# Designing a minibinder against an HTH marR-type domain-containing protein from Desulfovibrio desulfuricans

Target sequence: MSTSRKYADGEALHTLFRQVFALQSALAVTMDEVHEKAGLGTPQVKVMDLLQRHGTATVPEIAGGLSVSRQFVQTVCNGLEAKGLIAFSDNPRHVRSRLASLTASGQKVFASFRQAEAAFIESKLQHFDSVEVAEATALLCNLCSCMECLRRKKSSR

Starting binder sequence: MSIEERAFREYVRYVRRKHRRLQREYRRALESGSDDGRETARSLLEEMRFYMQNFIANYNFYLLLQ

All structures and outcomes here are computed predictions, with no laboratory measurement behind them.

## Round 1: Tyr14His + Phe61Met

Next to the parent, here the starting design, the Tyr14His + Phe61Met variant is predicted to bind about equally well. On the binder's first helix, His14 does what tyrosine did, packing against the target's Val29, Asp32 and Glu33 and hydrogen bonding to Asp32. On the second helix, Met61 takes over the contact with target Phe21. Preserved contacts plausibly explain the tie, and the parent stays.

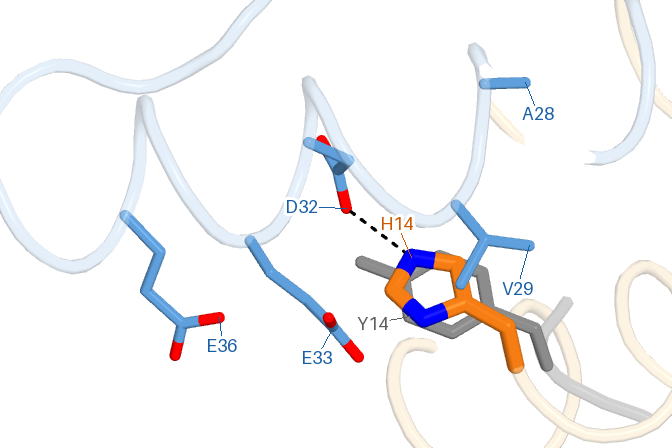
Tyr14His near target Val29, Asp32 and Glu33, with the old side chain in gray, the new one in orange and target residues in blue. These views use one predicted model apiece and draw its polar contacts as dashes; a bond that most other predictions lack is treated as absent in the text.

## Round 2: Ala7Gln + Phe50Ile + Gln53Leu

Were the binder to take on Ala7Gln + Phe50Ile + Gln53Leu, the predicted result would be a large loss of binding. In the parent, Ala7 sits against target Ala22, Phe50 covers target Thr42, Pro43, Val68 and Phe72, and Gln53 grazes target Val68. Isoleucine may be too small to replace that broad ring, but the variant cannot be placed reliably, so the cause stays uncertain.

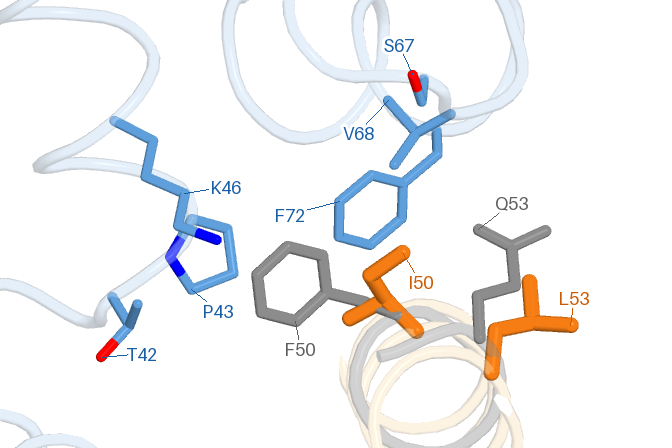
Phe50Ile and Gln53Leu near target Thr42, Pro43, Val68 and Phe72.

## Round 3: Tyr14Lys + Phe61Tyr

Computed for Tyr14Lys + Phe61Tyr: much weaker binding. Lysine might seem suited to the target's acidic Asp32 and Glu33, but it lacks the flat ring that lay against Val29. Tyr61 adds a polar hydroxyl to the ring that met target Phe21. With no trustworthy model of the complex, either change could be responsible.

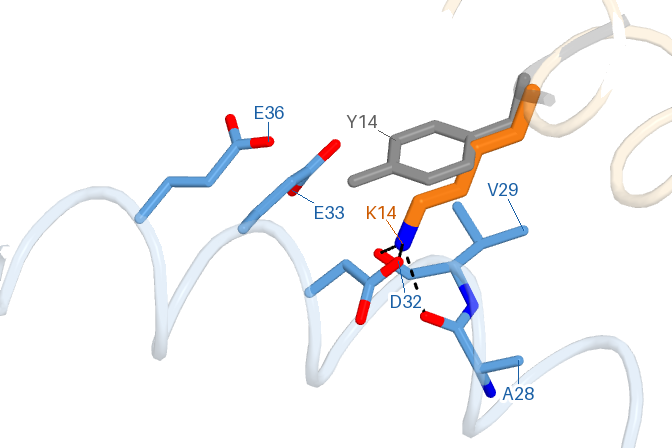
Tyr14Lys near target Val29, Asp32 and Glu33.

## Round 4: Glu46His + Phe50Leu + Tyr51His

If Glu46His + Phe50Leu + Tyr51His is tested, it is expected to fall far behind the parent. All three lie on the second helix, where Glu46 rests on target Gln71 and Phe72, Phe50 covers the neighboring patch, and Tyr51 hydrogen bonds to target Asp32. The variant's placement is uncertain, though shrinking two adjacent aromatic residues may remove too much contact surface.

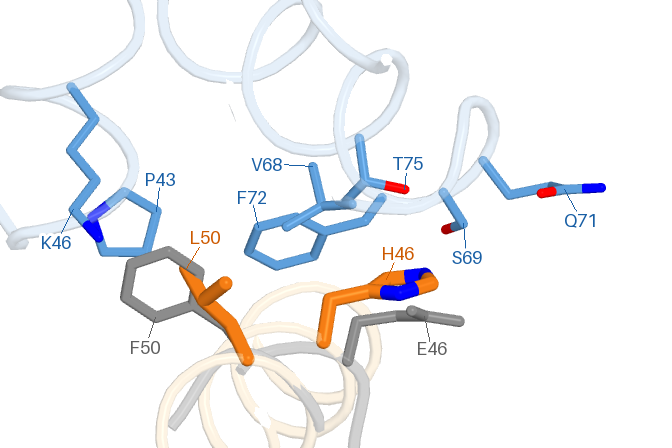
Phe50Leu and Glu46His near target Pro43, Val68, Gln71 and Phe72.

## Round 5: Glu46Asn + Glu47Arg + Tyr51Phe

Compared with the parent, the Glu46Asn + Glu47Arg + Tyr51Phe variant is predicted to bind far worse. Asn46 shortens the side chain facing target Gln71 and Phe72, Arg47 reverses a charge at the edge of Phe72, and Phe51 lacks the hydroxyl that can bond to target Asp32. No dependable bound arrangement emerges to separate these effects.

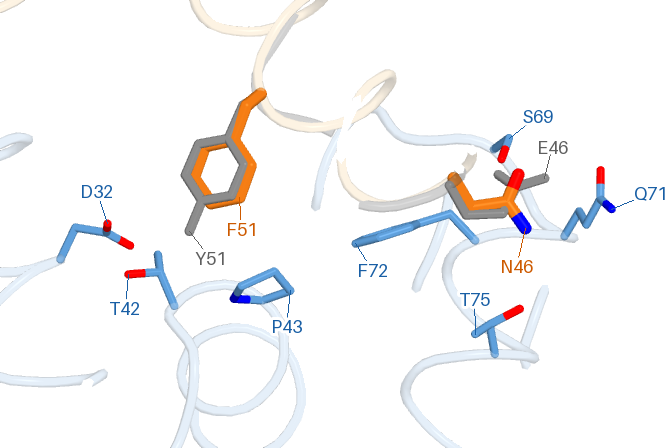
Glu46Asn and Tyr51Phe near target Asp32, Gln71 and Phe72.

## Round 6: Arg21Val + Tyr51Phe

With Arg21Val + Tyr51Phe, the modelled result is a severe loss of binding, again without a reliable complex. Valine cannot make binder Arg21's salt bridge to target Glu36, nor can phenylalanine make Tyr51's hydrogen bond to target Asp32. Every replacement of Tyr51 has accompanied a steep drop, which suggests that its hydroxyl matters, although it never changes alone.

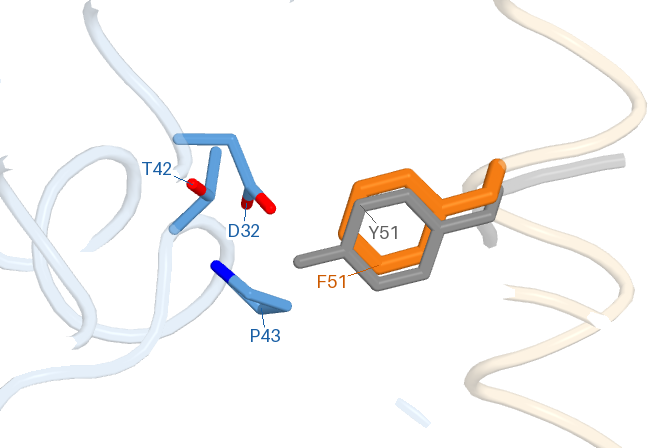
Tyr51Phe near target Asp32, Thr42 and Pro43.

## Round 7: Phe8Asp + Lys18Ile

The prediction for Phe8Asp + Lys18Ile is far weaker binding. Asp8 puts a charge where a ring packed against target Phe21, while Ile18 removes the binder's lysine that paired with target Asp32 and Glu36. Both look like chemical mismatches, but the modelled complex is too uncertain to show which costs more.

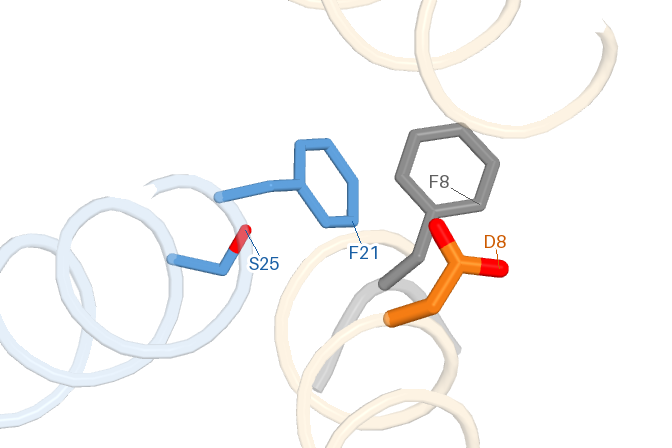
Phe8Asp near target Phe21 and Ser25.

## Round 8: Ile3Phe + Glu4Asp + Phe61Ser

Put to the test, Ile3Phe + Glu4Asp + Phe61Ser is expected to come out behind the parent. Phe3 packs on target Ala22, which isoleucine only brushed. Asp4 keeps the salt bridge to target Arg18 but loses the packing against it. Ser61 still touches target Phe21, with much less nonpolar surface to offer. That may outweigh new contacts from binder Tyr11 and Leu65 to target Ser25 and Phe17, respectively.

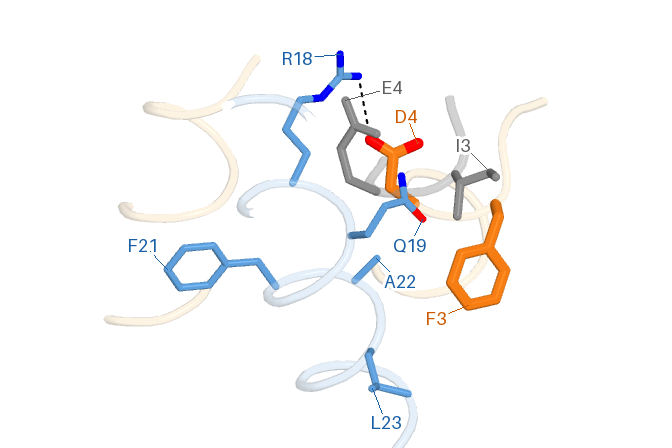
Glu4Asp and Ile3Phe near target Arg18, Gln19 and Ala22.

## Round 9: Glu4Asp + Glu47Leu

Next to the parent, the Glu4Asp + Glu47Leu variant is predicted to bind better. Asp4 keeps both the packing and the salt bridge with target Arg18. Whereas Glu47 only skimmed target Phe72, Leu47 packs on target Pro43, and binder Leu65 also reaches target Phe17. A greasy side chain against proline's nonpolar ring is a plausible source of the gain, though not an isolated one. Both changes enter the new parent.

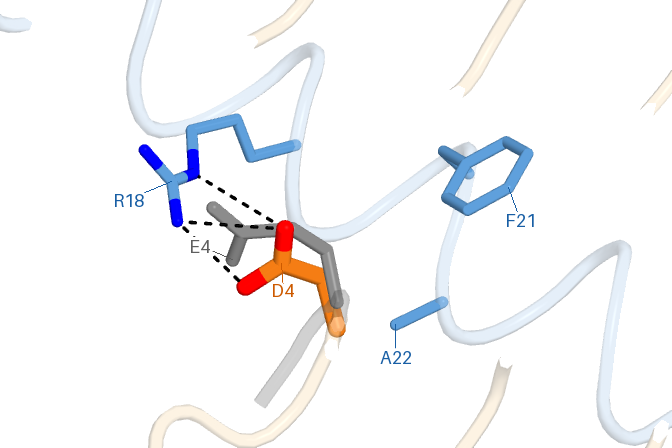
Glu4Asp near target Arg18, Phe21 and Ala22.

## Round 10: Tyr14Phe + Phe61Leu + Leu65Ser

Were the binder to adopt Tyr14Phe + Phe61Leu + Leu65Ser, it would be expected to lose much of its binding. Phe14 still packs on target Val29 and Asp32 but gives up the hydrogen bond and the Glu33 contact. Leu61 stays on target Phe21. Ser65 only grazes target His14 and Arg18, where leucine lay against Phe17, Arg18 and Phe21. Losses on both helices probably add up, and the parent is kept.

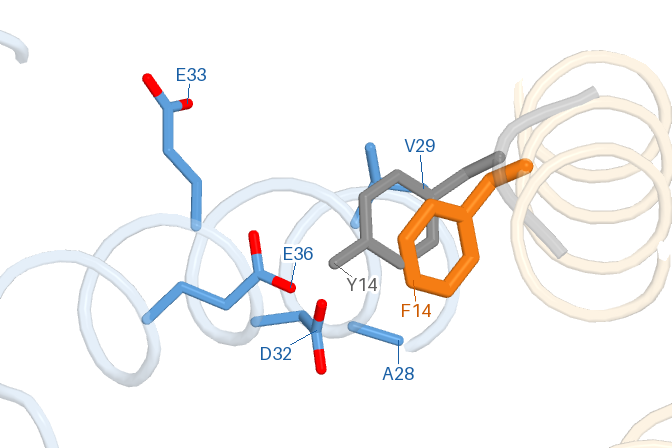
Tyr14Phe near target Val29, Asp32 and Glu33.

## Round 11: Glu46Gln + Arg49Gln

Computed for Glu46Gln + Arg49Gln: tighter binding. Gln46 retains glutamate's packing on target Phe72 and now also packs on and hydrogen bonds to target Thr75. Its neutral amide has the same reach as glutamate and can donate as well as accept hydrogen bonds, which may suit this spot. Position 49 has no stable target contact before or after, though an indirect effect is possible. The pair is carried forward.

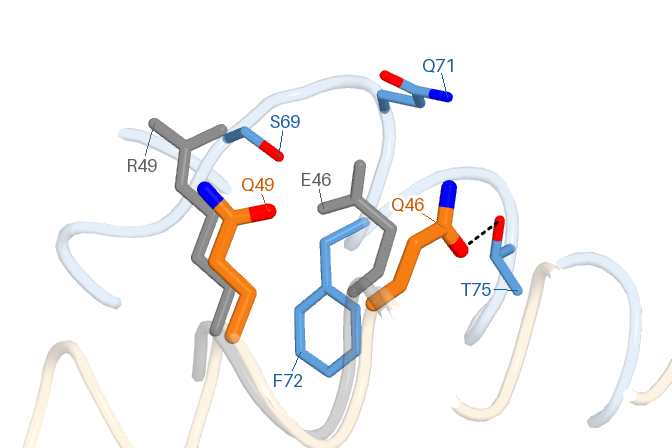
Glu46Gln and Arg49Gln near target Gln71, Phe72 and Thr75.

## Round 12: Tyr14His + Ser43Glu

If Tyr14His + Ser43Glu is tested, it is predicted to trail the parent. Binder His14 preserves tyrosine's contacts, Glu43 packs on target Thr75 where serine hardly reached, and binder Leu47 gains target Phe72. The contacts do not explain the decline, and the parent stands.

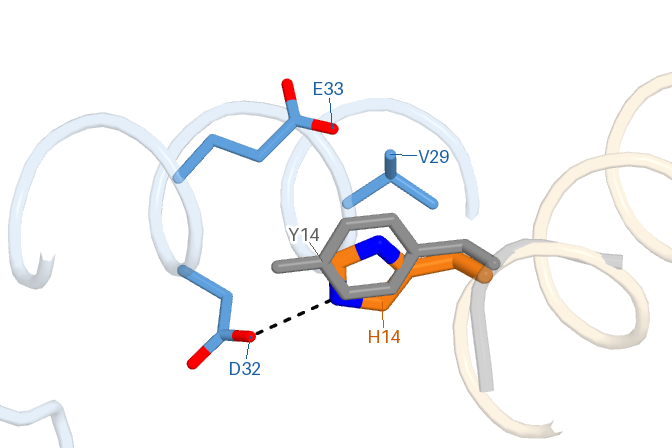
Tyr14His near target Val29, Asp32 and Glu33.

## Round 13: Asp4Gln + Ser43Thr

Against the parent, the Asp4Gln + Ser43Thr variant binds worse in the prediction. Gln4 packs on target Arg18 as aspartate does in this parent, and Thr43 stays as marginal to target Thr75 as serine. Binder Leu65, however, loses a backbone hydrogen bond to target His14. That loss, or the removal of a negative charge beside Arg18, may account for the result.

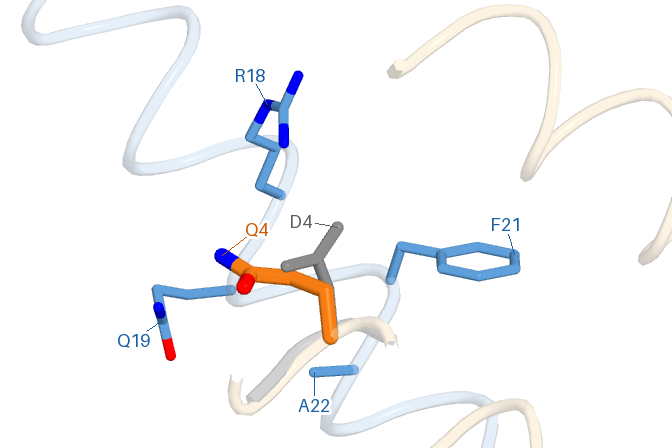
Asp4Gln near target Arg18, Gln19, Phe21 and Ala22.

## Round 14: Asn58Glu + Phe61Trp

Taking on Asn58Glu + Phe61Trp would bring essentially no change in predicted binding. Asn58 only brushes the target in this parent, whereas Glu58 packs on its Phe21 and Ser25 and hydrogen bonds to Gln24 and Ser25. Trp61 keeps target Phe21 and adds Gln24, and binder residues 2 to 4 gain contacts too. A busier interface need not score as a tighter one, and the parent is retained.

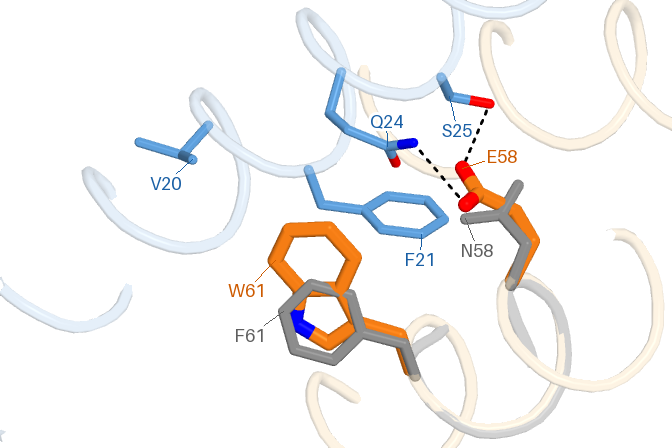
Asn58Glu and Phe61Trp near target Phe21, Gln24 and Ser25.

## Round 15: Ala7Val + Leu47Gln

The computed outcome for Ala7Val + Leu47Gln is much weaker binding. Gln47 abandons target Pro43 and only skims Phe72. Val7 touches target Ala26 as well as Ala22, but its bulk may nudge the first helix: binder Asp4 loses its packing on target Arg18, and binder Tyr11 trades target Ala28 for Ser25. Either disturbance could contribute.

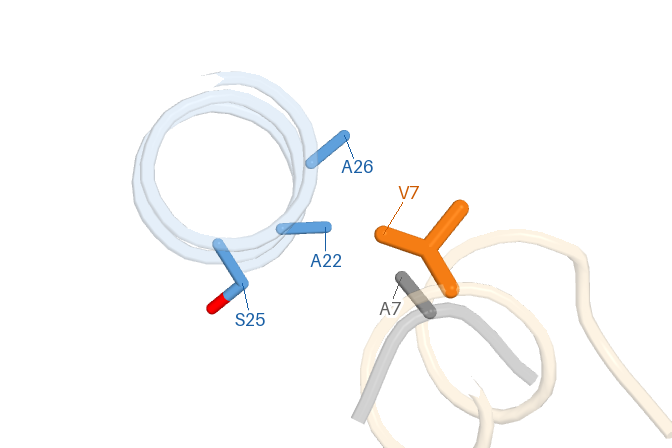
Ala7Val near target Ala22, Ser25 and Ala26.

## Round 16: Leu47Ala + Asn58Asp

On testing, Leu47Ala + Asn58Asp is expected to land far behind the parent. Asp58 gains a hydrogen bond to target Gln24, and binder Tyr11 picks up target Ser25, but Ala47 no longer packs on target Pro43. That contact disappears in both this round and the previous one, strengthening the inference that leucine's packing there is valuable.

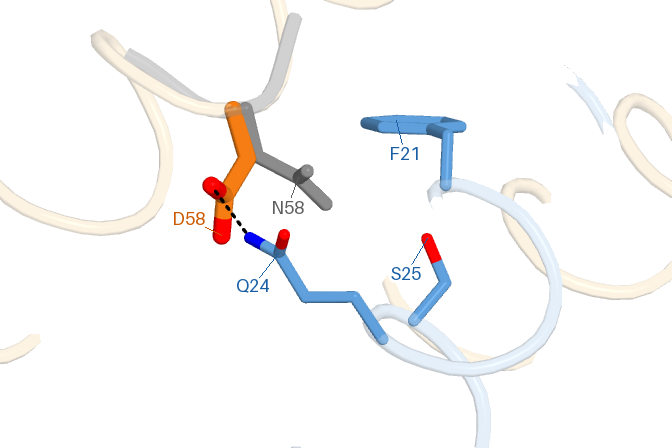
Asn58Asp near target Phe21, Gln24 and Ser25.

## Round 17: Ile3Ser + Phe8His + Leu65Ile

Next to the parent, the Ile3Ser + Phe8His + Leu65Ile variant is predicted to bind better. Ser3 turns a glancing contact with target Gln19 into a hydrogen bond, and His8 keeps a ring on target Phe21. Ile65 lets go of target Phe17 but retains packing on Arg18 and Phe21 and backbone hydrogen bonds to His14 and Arg18. Binder Asn58 also bonds to target Ser25. The added polar contacts may explain the gain, and all three changes join the parent.

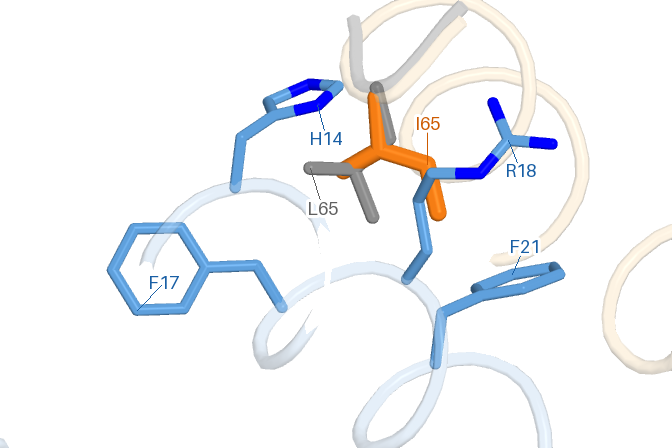
Leu65Ile near target His14, Phe17, Arg18 and Phe21.

## Round 18: Tyr14His + Ile65Leu

Were the binder to take on Tyr14His + Ile65Leu, the modelled result would be a loss of binding. Binder His14 again matches tyrosine's contacts. Leu65 adds packing on target His14 and Phe17 but lacks the backbone hydrogen bonds, which may be the cost. Leucine made those bonds in the previous parent, however, and Tyr14His also accompanied a decline in round 12, so the blame is unclear. The parent stays.

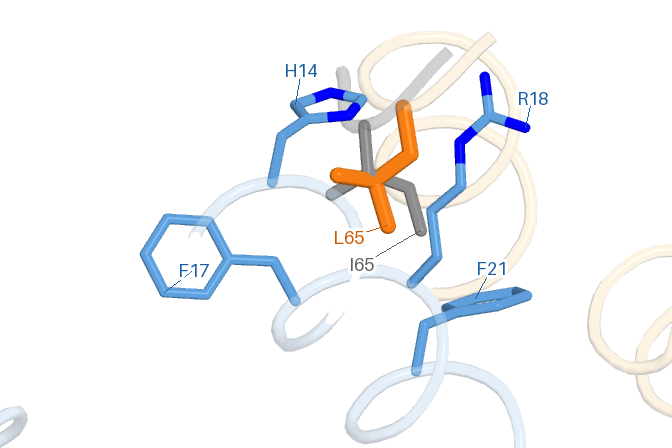
Ile65Leu near target His14, Phe17, Arg18 and Phe21.

## The final design

The best design comes from round 17 and carries Ile3Ser + Glu4Asp + Phe8His + Glu46Gln + Glu47Leu + Arg49Gln + Leu65Ile. It is predicted to bind far better than the starting design, with a confidently modelled interface.

Final binder sequence: MSSDERAHREYVRYVRRKHRRLQREYRRALESGSDDGRETARSLLQLMQFYMQNFIANYNFYLLIQ

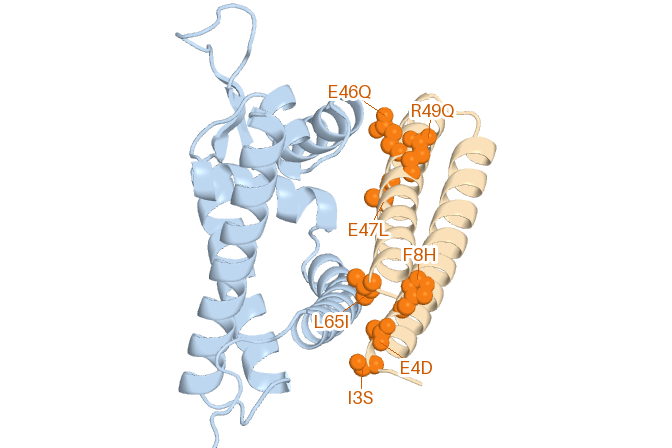
The whole final complex, with the target in pale blue, the binder in pale orange and side chains that differ from the start as orange spheres.

## What this target wants from a binder

Because changes always come in groups, preferences at single positions are inferences. The predictions favor nonpolar cover in two regions. The target's patch around Pro43, Val68 and Phe72 takes the binder's Phe50 and Leu47, with Gln46 bonding to target Thr75 alongside. Target Phe21 takes rings at binder positions 8 and 62, a sizeable hydrophobic residue at 61 and isoleucine at 65.

Between these regions, the target's acidic Asp32 and Glu36 favor hydrogen bond donors and positive charge, supplied by binder Tyr14, Tyr51, Lys18 and Arg21, while binder Tyr11 covers target Ala28 and Val29. Near the binder's N-terminus, the predictions favor an acidic residue at 4 for target Arg18, serine at 3 for target Gln19, and a small alanine at 7 against target Ala22.

They argue against removing either the Tyr14 or the Tyr51 hydroxyl, shrinking Phe50, enlarging Ala7, or giving up the leucine at 47. Aspartate at 8, serine at 61 or 65, and loss of the basic residues at 18 and 21 likewise appear only in designs predicted to bind more weakly.